Nanobody design against the bacterial Mu-like prophage protein gp37

Target sequence: MTPYADNILACYPALIERLAAVPGVKRVLEAPDLEALAADRRIRPDDGAVYLVFDGFTPAETAGNAANLALKLSFSVILAKRQYAPNKMQYGQDGAGETLTALIRAMQGFVPKNADGQSLAAAPFSARAALPITYDEGYAFFPLRFETSVVITMKRR

Starting nanobody, numbered sequentially rather than by an antibody scheme: QVQLVESGGGLVQAGGSLRLSCAASGFTGTIPTMGWYRQAPGKEREFVAAIYGTGSSAYYADSVKGRFTISRDNAKNTVYLQMNSLKPEDTAVYYCAVSDEYGNVYGQDYDYWGQGTQVTVSS

This is the structural model for those sequences.
Amino acid sequence: MTPYADNILACYPALIERLAAVPGVKRVLEAPDLEALAADRRIRPDDGAVYLVFDGFTPAETAGNAANLALKLSFSVILAKRQYAPNKMQYGQDGAGETLTALIRAMQGFVPKNADGQSLAAAPFSARAALPITYDEGYAFFPLRFETSVVITMKRR
Amino acid sequence: QVQLVESGGGLVQAGGSLRLSCAASGFTGTIPTMGWYRQAPGKEREFVAAIYGTGSSAYYADSVKGRFTISRDNAKNTVYLQMNSLKPEDTAVYYCAVSDEYGNVYGQDYDYWGQGTQVTVSS
């Protein structure tokens, strides 16, 4: 039985650890969604913080048969960068581009595994279209998106 | 309320081995990040090794790769550093560090630090 057969989020701890190790990432934190993150005055991101959002799941386009259901899992990986001066060339001068590139390289093709070498997802992670950059309270938020899949088997026992 | 207690330091001849332990108390659940740092006299504190909560992701400074092994026992909230093939340049005070967050292993912004344990490697 695959690790994700009884836990569609079996990959989540490995995802956090993968992201935390990326050069330029200060720490990985959780957020309910990008809008709440940008609007929440109580959140004071560090420069280089990454906020991880589980965006939910949908059935795969070629939906599974009666014995199996394939789900696409979507995650937003949101890099926060401090905006010291409005209207400056912040994307090229403060390392944001390098960190975004490192995040993409870490995630594209990533196969999460447990200690036994079992895959924690049915497909490697793949990049999806990013969301627009959001600016709030001296920070810029760069929302990258990534997708993987799991398969739920409906057989009992 | 959080306490880190290191043990296992001492004097050893070059080529020898030591095992450091660090027991963390005051936490509930799995500690996201645990690591070891060291500081030799007159030098800045430097990264040695770190391990994330699953125990499957471990990272080492280049100077210790292949000689040191970090591991953790989540039932005891204890991190270990097995140090083999010790060299005189490994002489330092070794500090345990932990974080309540998944922080970058190469940074020094850990939330809690131990008092350190001396490791001395004689030639």

All structures and binding effects described here are computed predictions that only experiments could confirm.

1. What does S56Y do to the binder's CDR2 loop, where S56 grazes target N114 and A115? The variant is a poorer predicted binder than the starting design, so the swap is dropped. Y56 rests against target A115, and that contact does not explain the decline.

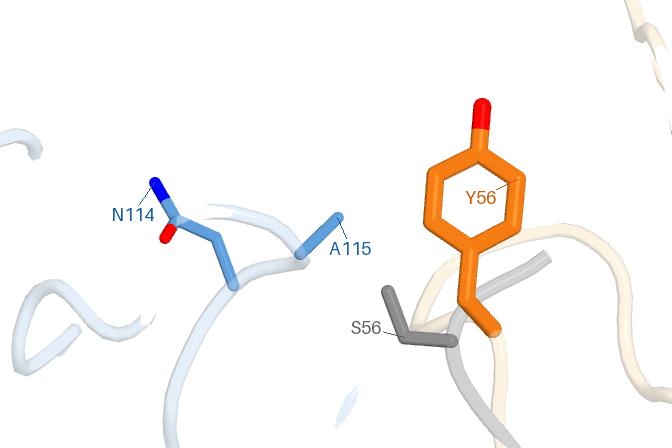
S56Y beside target N114 and A115, with the old side chain in gray, the new one in orange and target residues in blue. In every panel, a dashed line is a polar contact in that particular model; the text follows the consensus of the predictions, so the two can differ.

2. How do T54E and G55A fare, given that binder T54 packs against target E17 and hydrogen-bonds to it through backbone and side chain, while G55 has no stable contact? Predicted binding is weaker, and the starting design stays. E54 meets target P13, A55 meets A14, and the binder backbone from 54 to 57 bonds to E17. Losing the threonine hydroxyl and bringing a negative charge near E17 may cost something in this loop, though neither swap is tested alone.

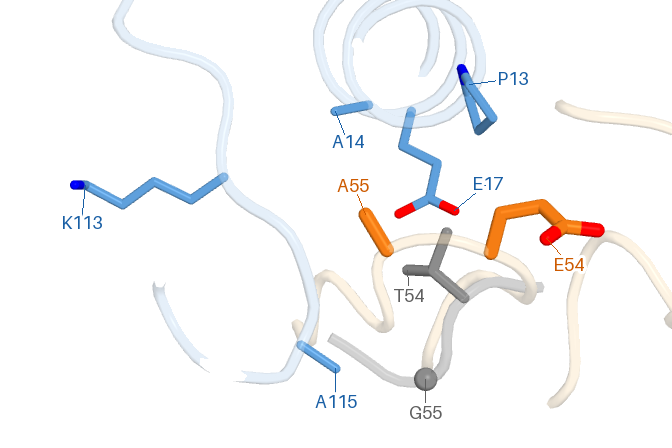
T54E and G55A with target P13, A14, E17, K113 and A115.

3. Binder Y52 lies against target E17 and A20, and binder S57 touches and hydrogen-bonds to E17, so what follows from Y52R with S57H? The variant scores far below the starting design and is set aside. It cannot be placed reliably on the target, so its contacts are unknown. Removing an aromatic surface and a small hydrogen-bond donor together may undo the fit around E17.

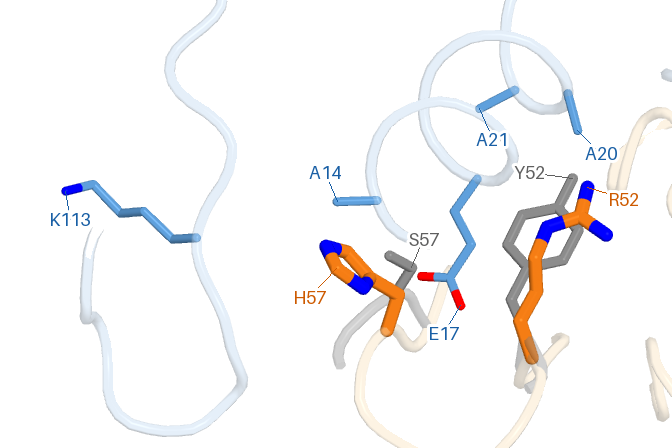
Y52R and S57H with target A14, E17, A20, A21 and K113.

4. What if Y52F changes the ring on target E17 and A20, while G103I replaces a CDR3 glycine that only brushes target A20, K26 and R27? The pair is predicted to strengthen binding and becomes the best design so far. F52 keeps the same packing, suggesting that the tyrosine hydroxyl is dispensable, and I103 now lies against target R27. That added nonpolar surface is a plausible benefit, although this variant cannot separate the two swaps.

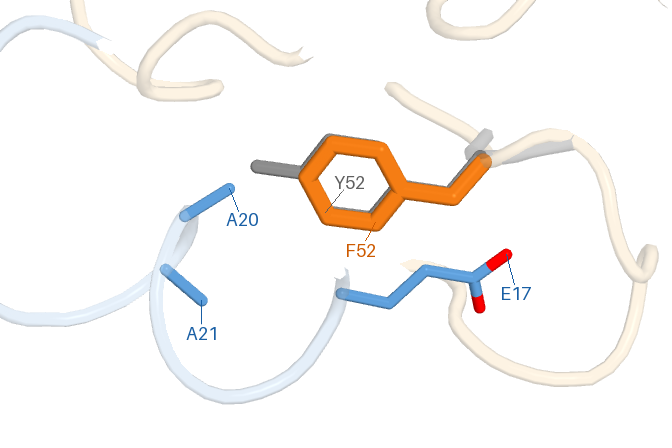
Y52F with target E17, A20 and A21.

5. With binder I103 resting on target R27, what is the effect of I103S alone? Predicted binding is much weaker than for the best design so far, so isoleucine stays. S103 only skims target A20, K26 and R27. Binder V105 gains contacts with target A20 and A21, but the G53 backbone bond and S57 packing at target E17 disappear. Isoleucine probably covers the hydrocarbon part of the arginine side chain in a way that small, polar serine cannot.

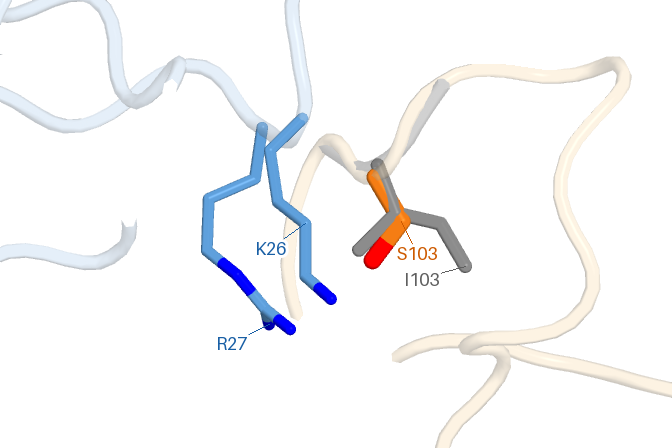
I103S with target K26 and R27.

6. What comes of T54H and Y59W, where binder T54 hydrogen-bonds to target E17 and binder Y59 covers target A21? They are predicted to diminish binding, and neither is kept. W59 still covers A21, but H54 touches target P13 and gives up the threonine's contacts with E17. Binder G53, S57 and Y102 also lose contacts with that glutamate. A disturbed fit around E17 is the likely cause, though the larger tryptophan may contribute.

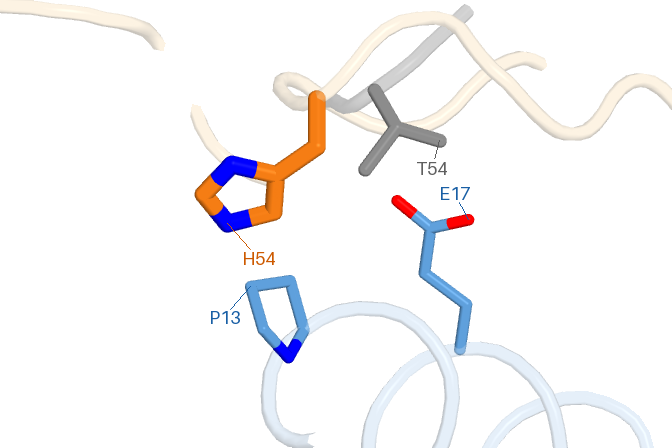
T54H with target P13 and E17.

7. Binder G55 has no lasting contact and binder V105 just reaches target A20, so how does G55A with V105P compare? The variant is a better predicted binder, and both swaps join the best design so far. A55 packs against target P13 and A14, and P105 against A21. The backbones of binder residues 55 to 57 now bond to target E17, while G53 loses its bond and T54 trades its side-chain bond and packing there for contact with P13. Alanine and proline both restrict backbone motion, so steadier loops may add to the new packing.

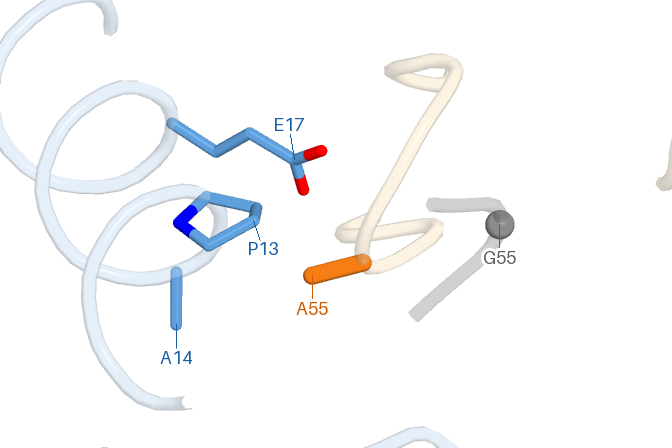
G55A with target P13, A14 and E17, the old binder superimposed on the new pose.

8. What happens with S57K and Y102L, when binder S57 hydrogen-bonds to target E17, and binder Y102 lies on target I16 and E17 and pairs its backbone with V28? The variant scores far below the best design so far and is discarded. L102 keeps the tyrosine's contacts and adds target A20. K57 hardly reaches E17, while binder A55 loses its packing and S56 its backbone bond. Despite its complementary charge, lysine may be too long for this turn, though losing the aromatic ring could also matter.

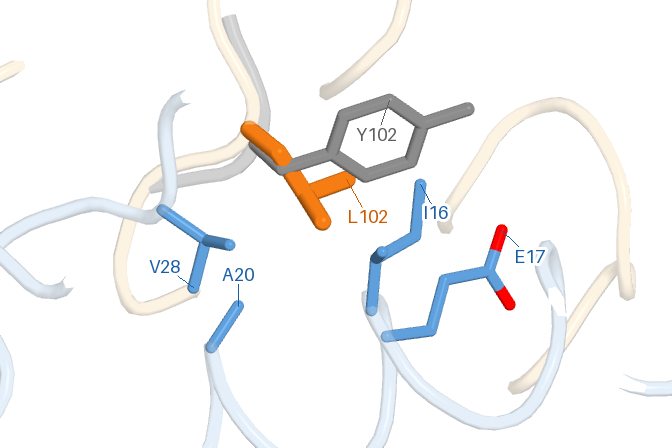
Y102L with target I16, E17, A20 and V28.

9. How does the design respond to A58T, at a CDR2 position with no stable target contact? Predicted binding is essentially unchanged, and A58 is retained. T58 makes no lasting contact either, which is probably why the swap matters so little.

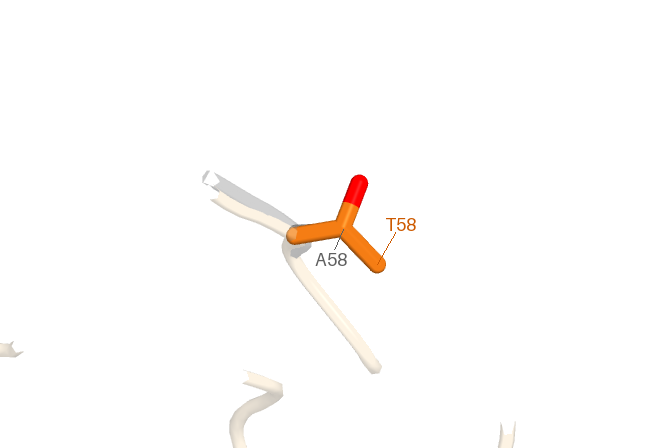
A58T, with no target residue near enough to be drawn.

10. What do A55R and I103E bring, where binder A55 touches target P13 and A14 and bonds to E17, and binder I103 rests on target R27? The pair is predicted to weaken binding and is not carried forward. Both new residues keep the old packing and form salt bridges, R55 with target E17 and E103 with R27, and R55 also bonds to the backbone of target K113. However, binder T54, S56 and S57 lose their backbone bonds to E17. Surface charge pairs compete with water and may not repay that loss.

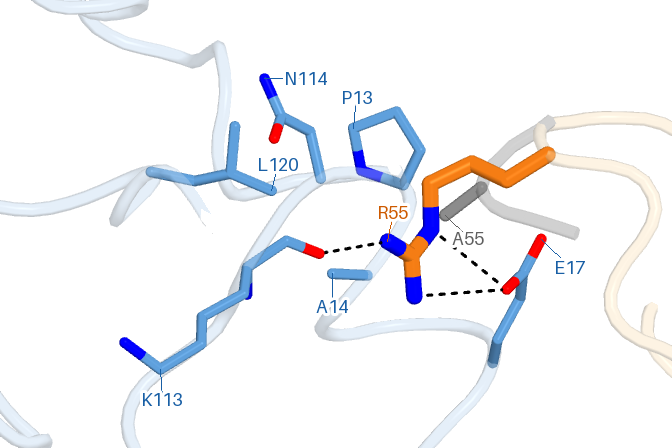
A55R with target P13, A14, E17, K113, N114 and L120.

11. Binder I103 sits against target R27 and binder P105 against target A21, so what is the result of I103Y with P105M? This is a much poorer predicted binder, and the best design so far stands. The new residues keep those partners, M105 adds a backbone bond to target A20, and binder Y106 reaches A21. In CDR2, however, A55 leaves target P13, and S56 and S57 lose their backbone bonds to E17. A bulkier CDR3 may shift how the other loop sits.

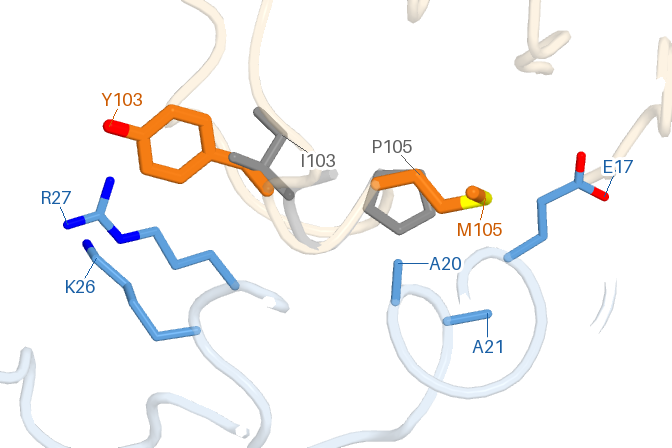
I103Y and P105M with target E17, A20, A21, K26 and R27.

12. What about I103Q with N104Y, changing the isoleucine on target R27 and an asparagine that touches target A21 and K26 and hydrogen-bonds to the backbone of A20, V22 and V25? Predicted binding is weaker, so both swaps are dropped. Q103 still meets R27, while Y104 lies on target A21, V22 and P23 and preserves a backbone bond with K26. The asparagine's side-chain bonds are gone, and ring packing probably cannot replace a compact amide matched to exposed backbone. The glutamine may share the blame.

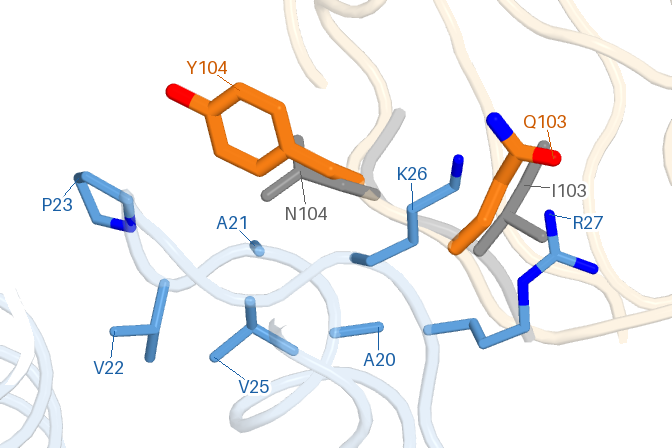
N104Y and I103Q with target A20, A21, V22, P23, V25, K26 and R27.

13. How does S57K fare alongside I103W, replacing the serine bonded to target E17 and the isoleucine on target R27? The variant is predicted to diminish binding sharply and is set aside. W103 spreads over target K26 and R27, but K57 finds no stable partner. As in variant 8, binder A55 loses its packing and S56 its backbone bond to E17. The repeated pattern suggests that lysine disrupts the turn, although it is never tested alone.

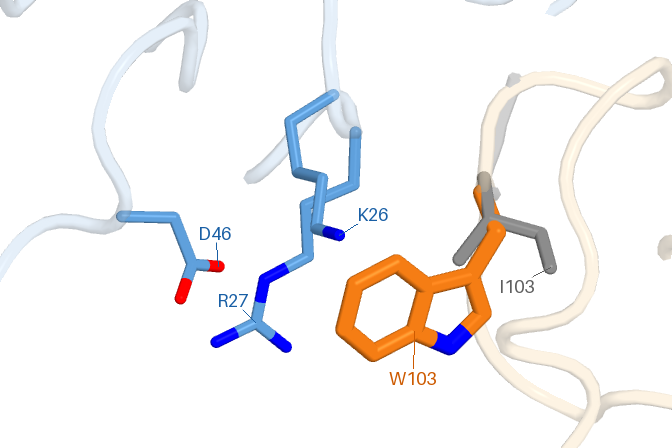
I103W with target K26, R27 and D46.

14. Binder G53 now only grazes target E17, so what does G53R do? It is predicted to boost binding and becomes part of the best design so far. R53 bonds to E17 through its backbone, binder T54 regains its side-chain bond and packing there, and binder E101 reaches target L29. T54 and A55 give up their packing in the target's P13 and A14 patch. No salt bridge appears for R53, so the benefit may come from a change in loop shape once the flexible glycine is replaced.

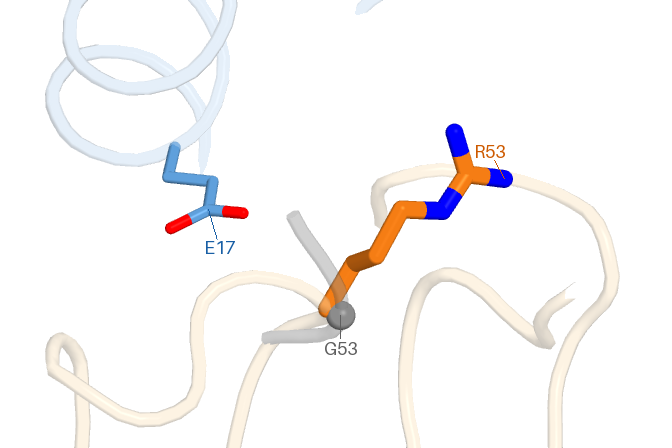
G53R with target E17.

15. What follows from S57H and P105Y, where binder S57 touches and bonds to target E17 and binder P105 covers target A21? The variant scores below the best design so far, and neither swap is kept. Y105 still covers A21, but H57 has no lasting contact and binder E101 leaves target L29. Loss of the serine's hydrogen bond is a likely cause, consistent with the other swaps at 57, and removing proline may also loosen CDR3.

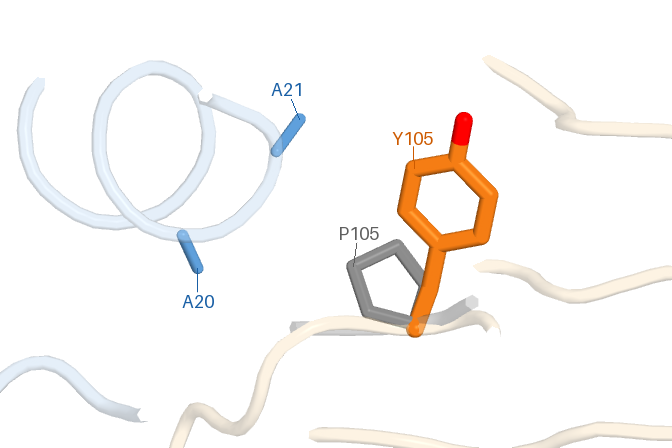
P105Y with target A20 and A21.

16. Binder S56 rests on target A115 and binder G107 has no stable contact, so how do S56G and G107S compare? They are predicted to weaken binding and are left out. S107 finds no steady partner. Binder A55 and G56 gain backbone bonds to target E17, and T54 and A55 return to P13 and A14, but R53 loses its bond to E17 and T54 its side-chain bond and packing there. Glycine may let the turn slip from the arrangement reached in variant 14.

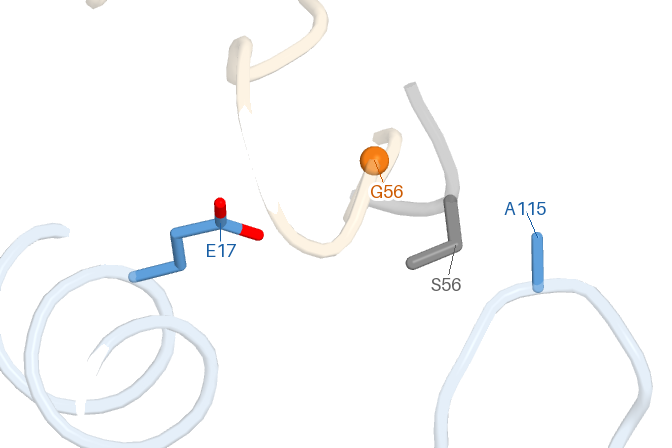
S56G with target E17 and A115.

17. What is the effect of T33L with T54E, changing a CDR1 residue without steady contact and the threonine bonded to target E17? Predicted binding is about the same, and the best design so far is retained. L33 makes no stable contact, while E54 touches target P13 and E17 and keeps the backbone bond. Among other shifts, binder A55 takes over from R53 in bonding to E17, and binder D109 gains a salt bridge with target R27. Such gains may offset the losses, so the effect of glutamate at 54 seems to depend on context.

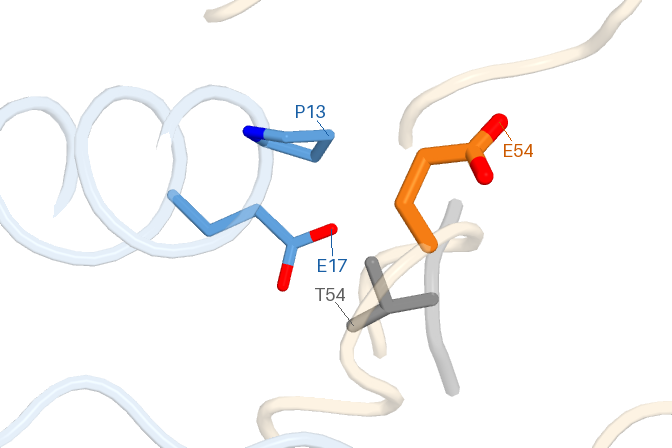
T54E with target P13 and E17.

18. What do Y102R and D109Y do, when binder Y102 lies on target I16 and E17 and bonds to the V28 backbone, and binder D109 touches target K26? Predicted binding is far weaker, and the swaps are rejected. The modelled complex is too uncertain to assign contacts. Arginine may suit the nonpolar surface of I16 poorly, but the swap at 109 could also be responsible.

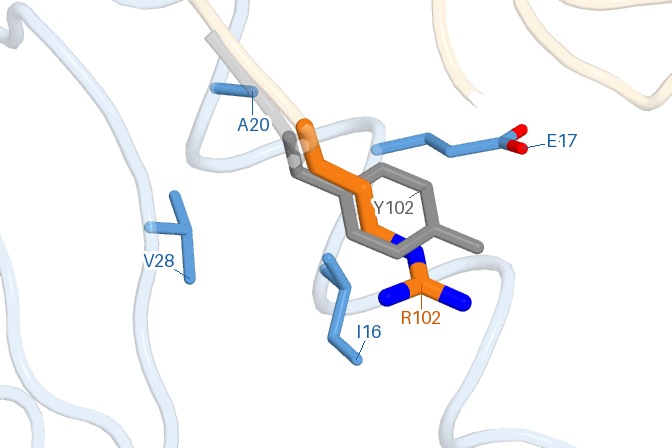
Y102R with target I16, E17, A20 and V28.

The best design overall is variant 14, which carries Y52F, G53R, G55A, G103I and V105P and is a far better predicted binder than the starting nanobody.

Final sequence: QVQLVESGGGLVQAGGSLRLSCAASGFTGTIPTMGWYRQAPGKEREFVAAIFRTASSAYYADSVKGRFTISRDNAKNTVYLQMNSLKPEDTAVYYCAVSDEYINPYGQDYDYWGQGTQVTVSS

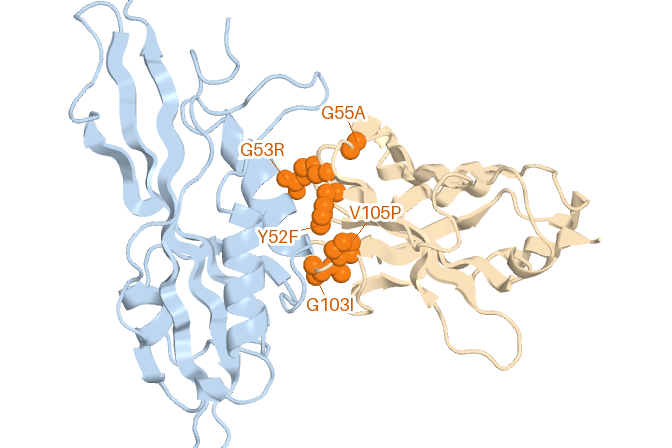
The whole final complex, with the target in pale blue, the binder in pale orange and the side chains that differ from the start as orange spheres.

The predictions favor a binder whose CDR2 surrounds target E17 with hydrogen bonds from its backbone and from small hydroxyl side chains. Serine suits binder position 57, since every variant that replaces it scores lower, while threonine at 54 is useful but replaceable in some settings. Arginine is favored over glycine at 53, and serine over tyrosine at 56. Aromatic rings at binder positions 52 and 59 cover the target helix at E17, A20 and A21.

In CDR3, the favored design pairs binder E101 with target R27, lays Y102 on target I16 and E17 with its backbone bonded to V28, and rests D109 on target K26. Isoleucine at binder position 103 has the clearest support, because replacing it alone with serine greatly weakens predicted binding. Asparagine at 104 supplies an amide for the target backbone at A20, V22 and V25, and proline at 105 sits against target A21.

The predictions argue against lysine or histidine at binder position 57, serine at 103, and replacing the rings at 52 and 102 or the amide at 104, though much of this evidence comes from paired swaps. They also disfavor extra bulk or salt bridges gained at the expense of the backbone hydrogen bonds around target E17.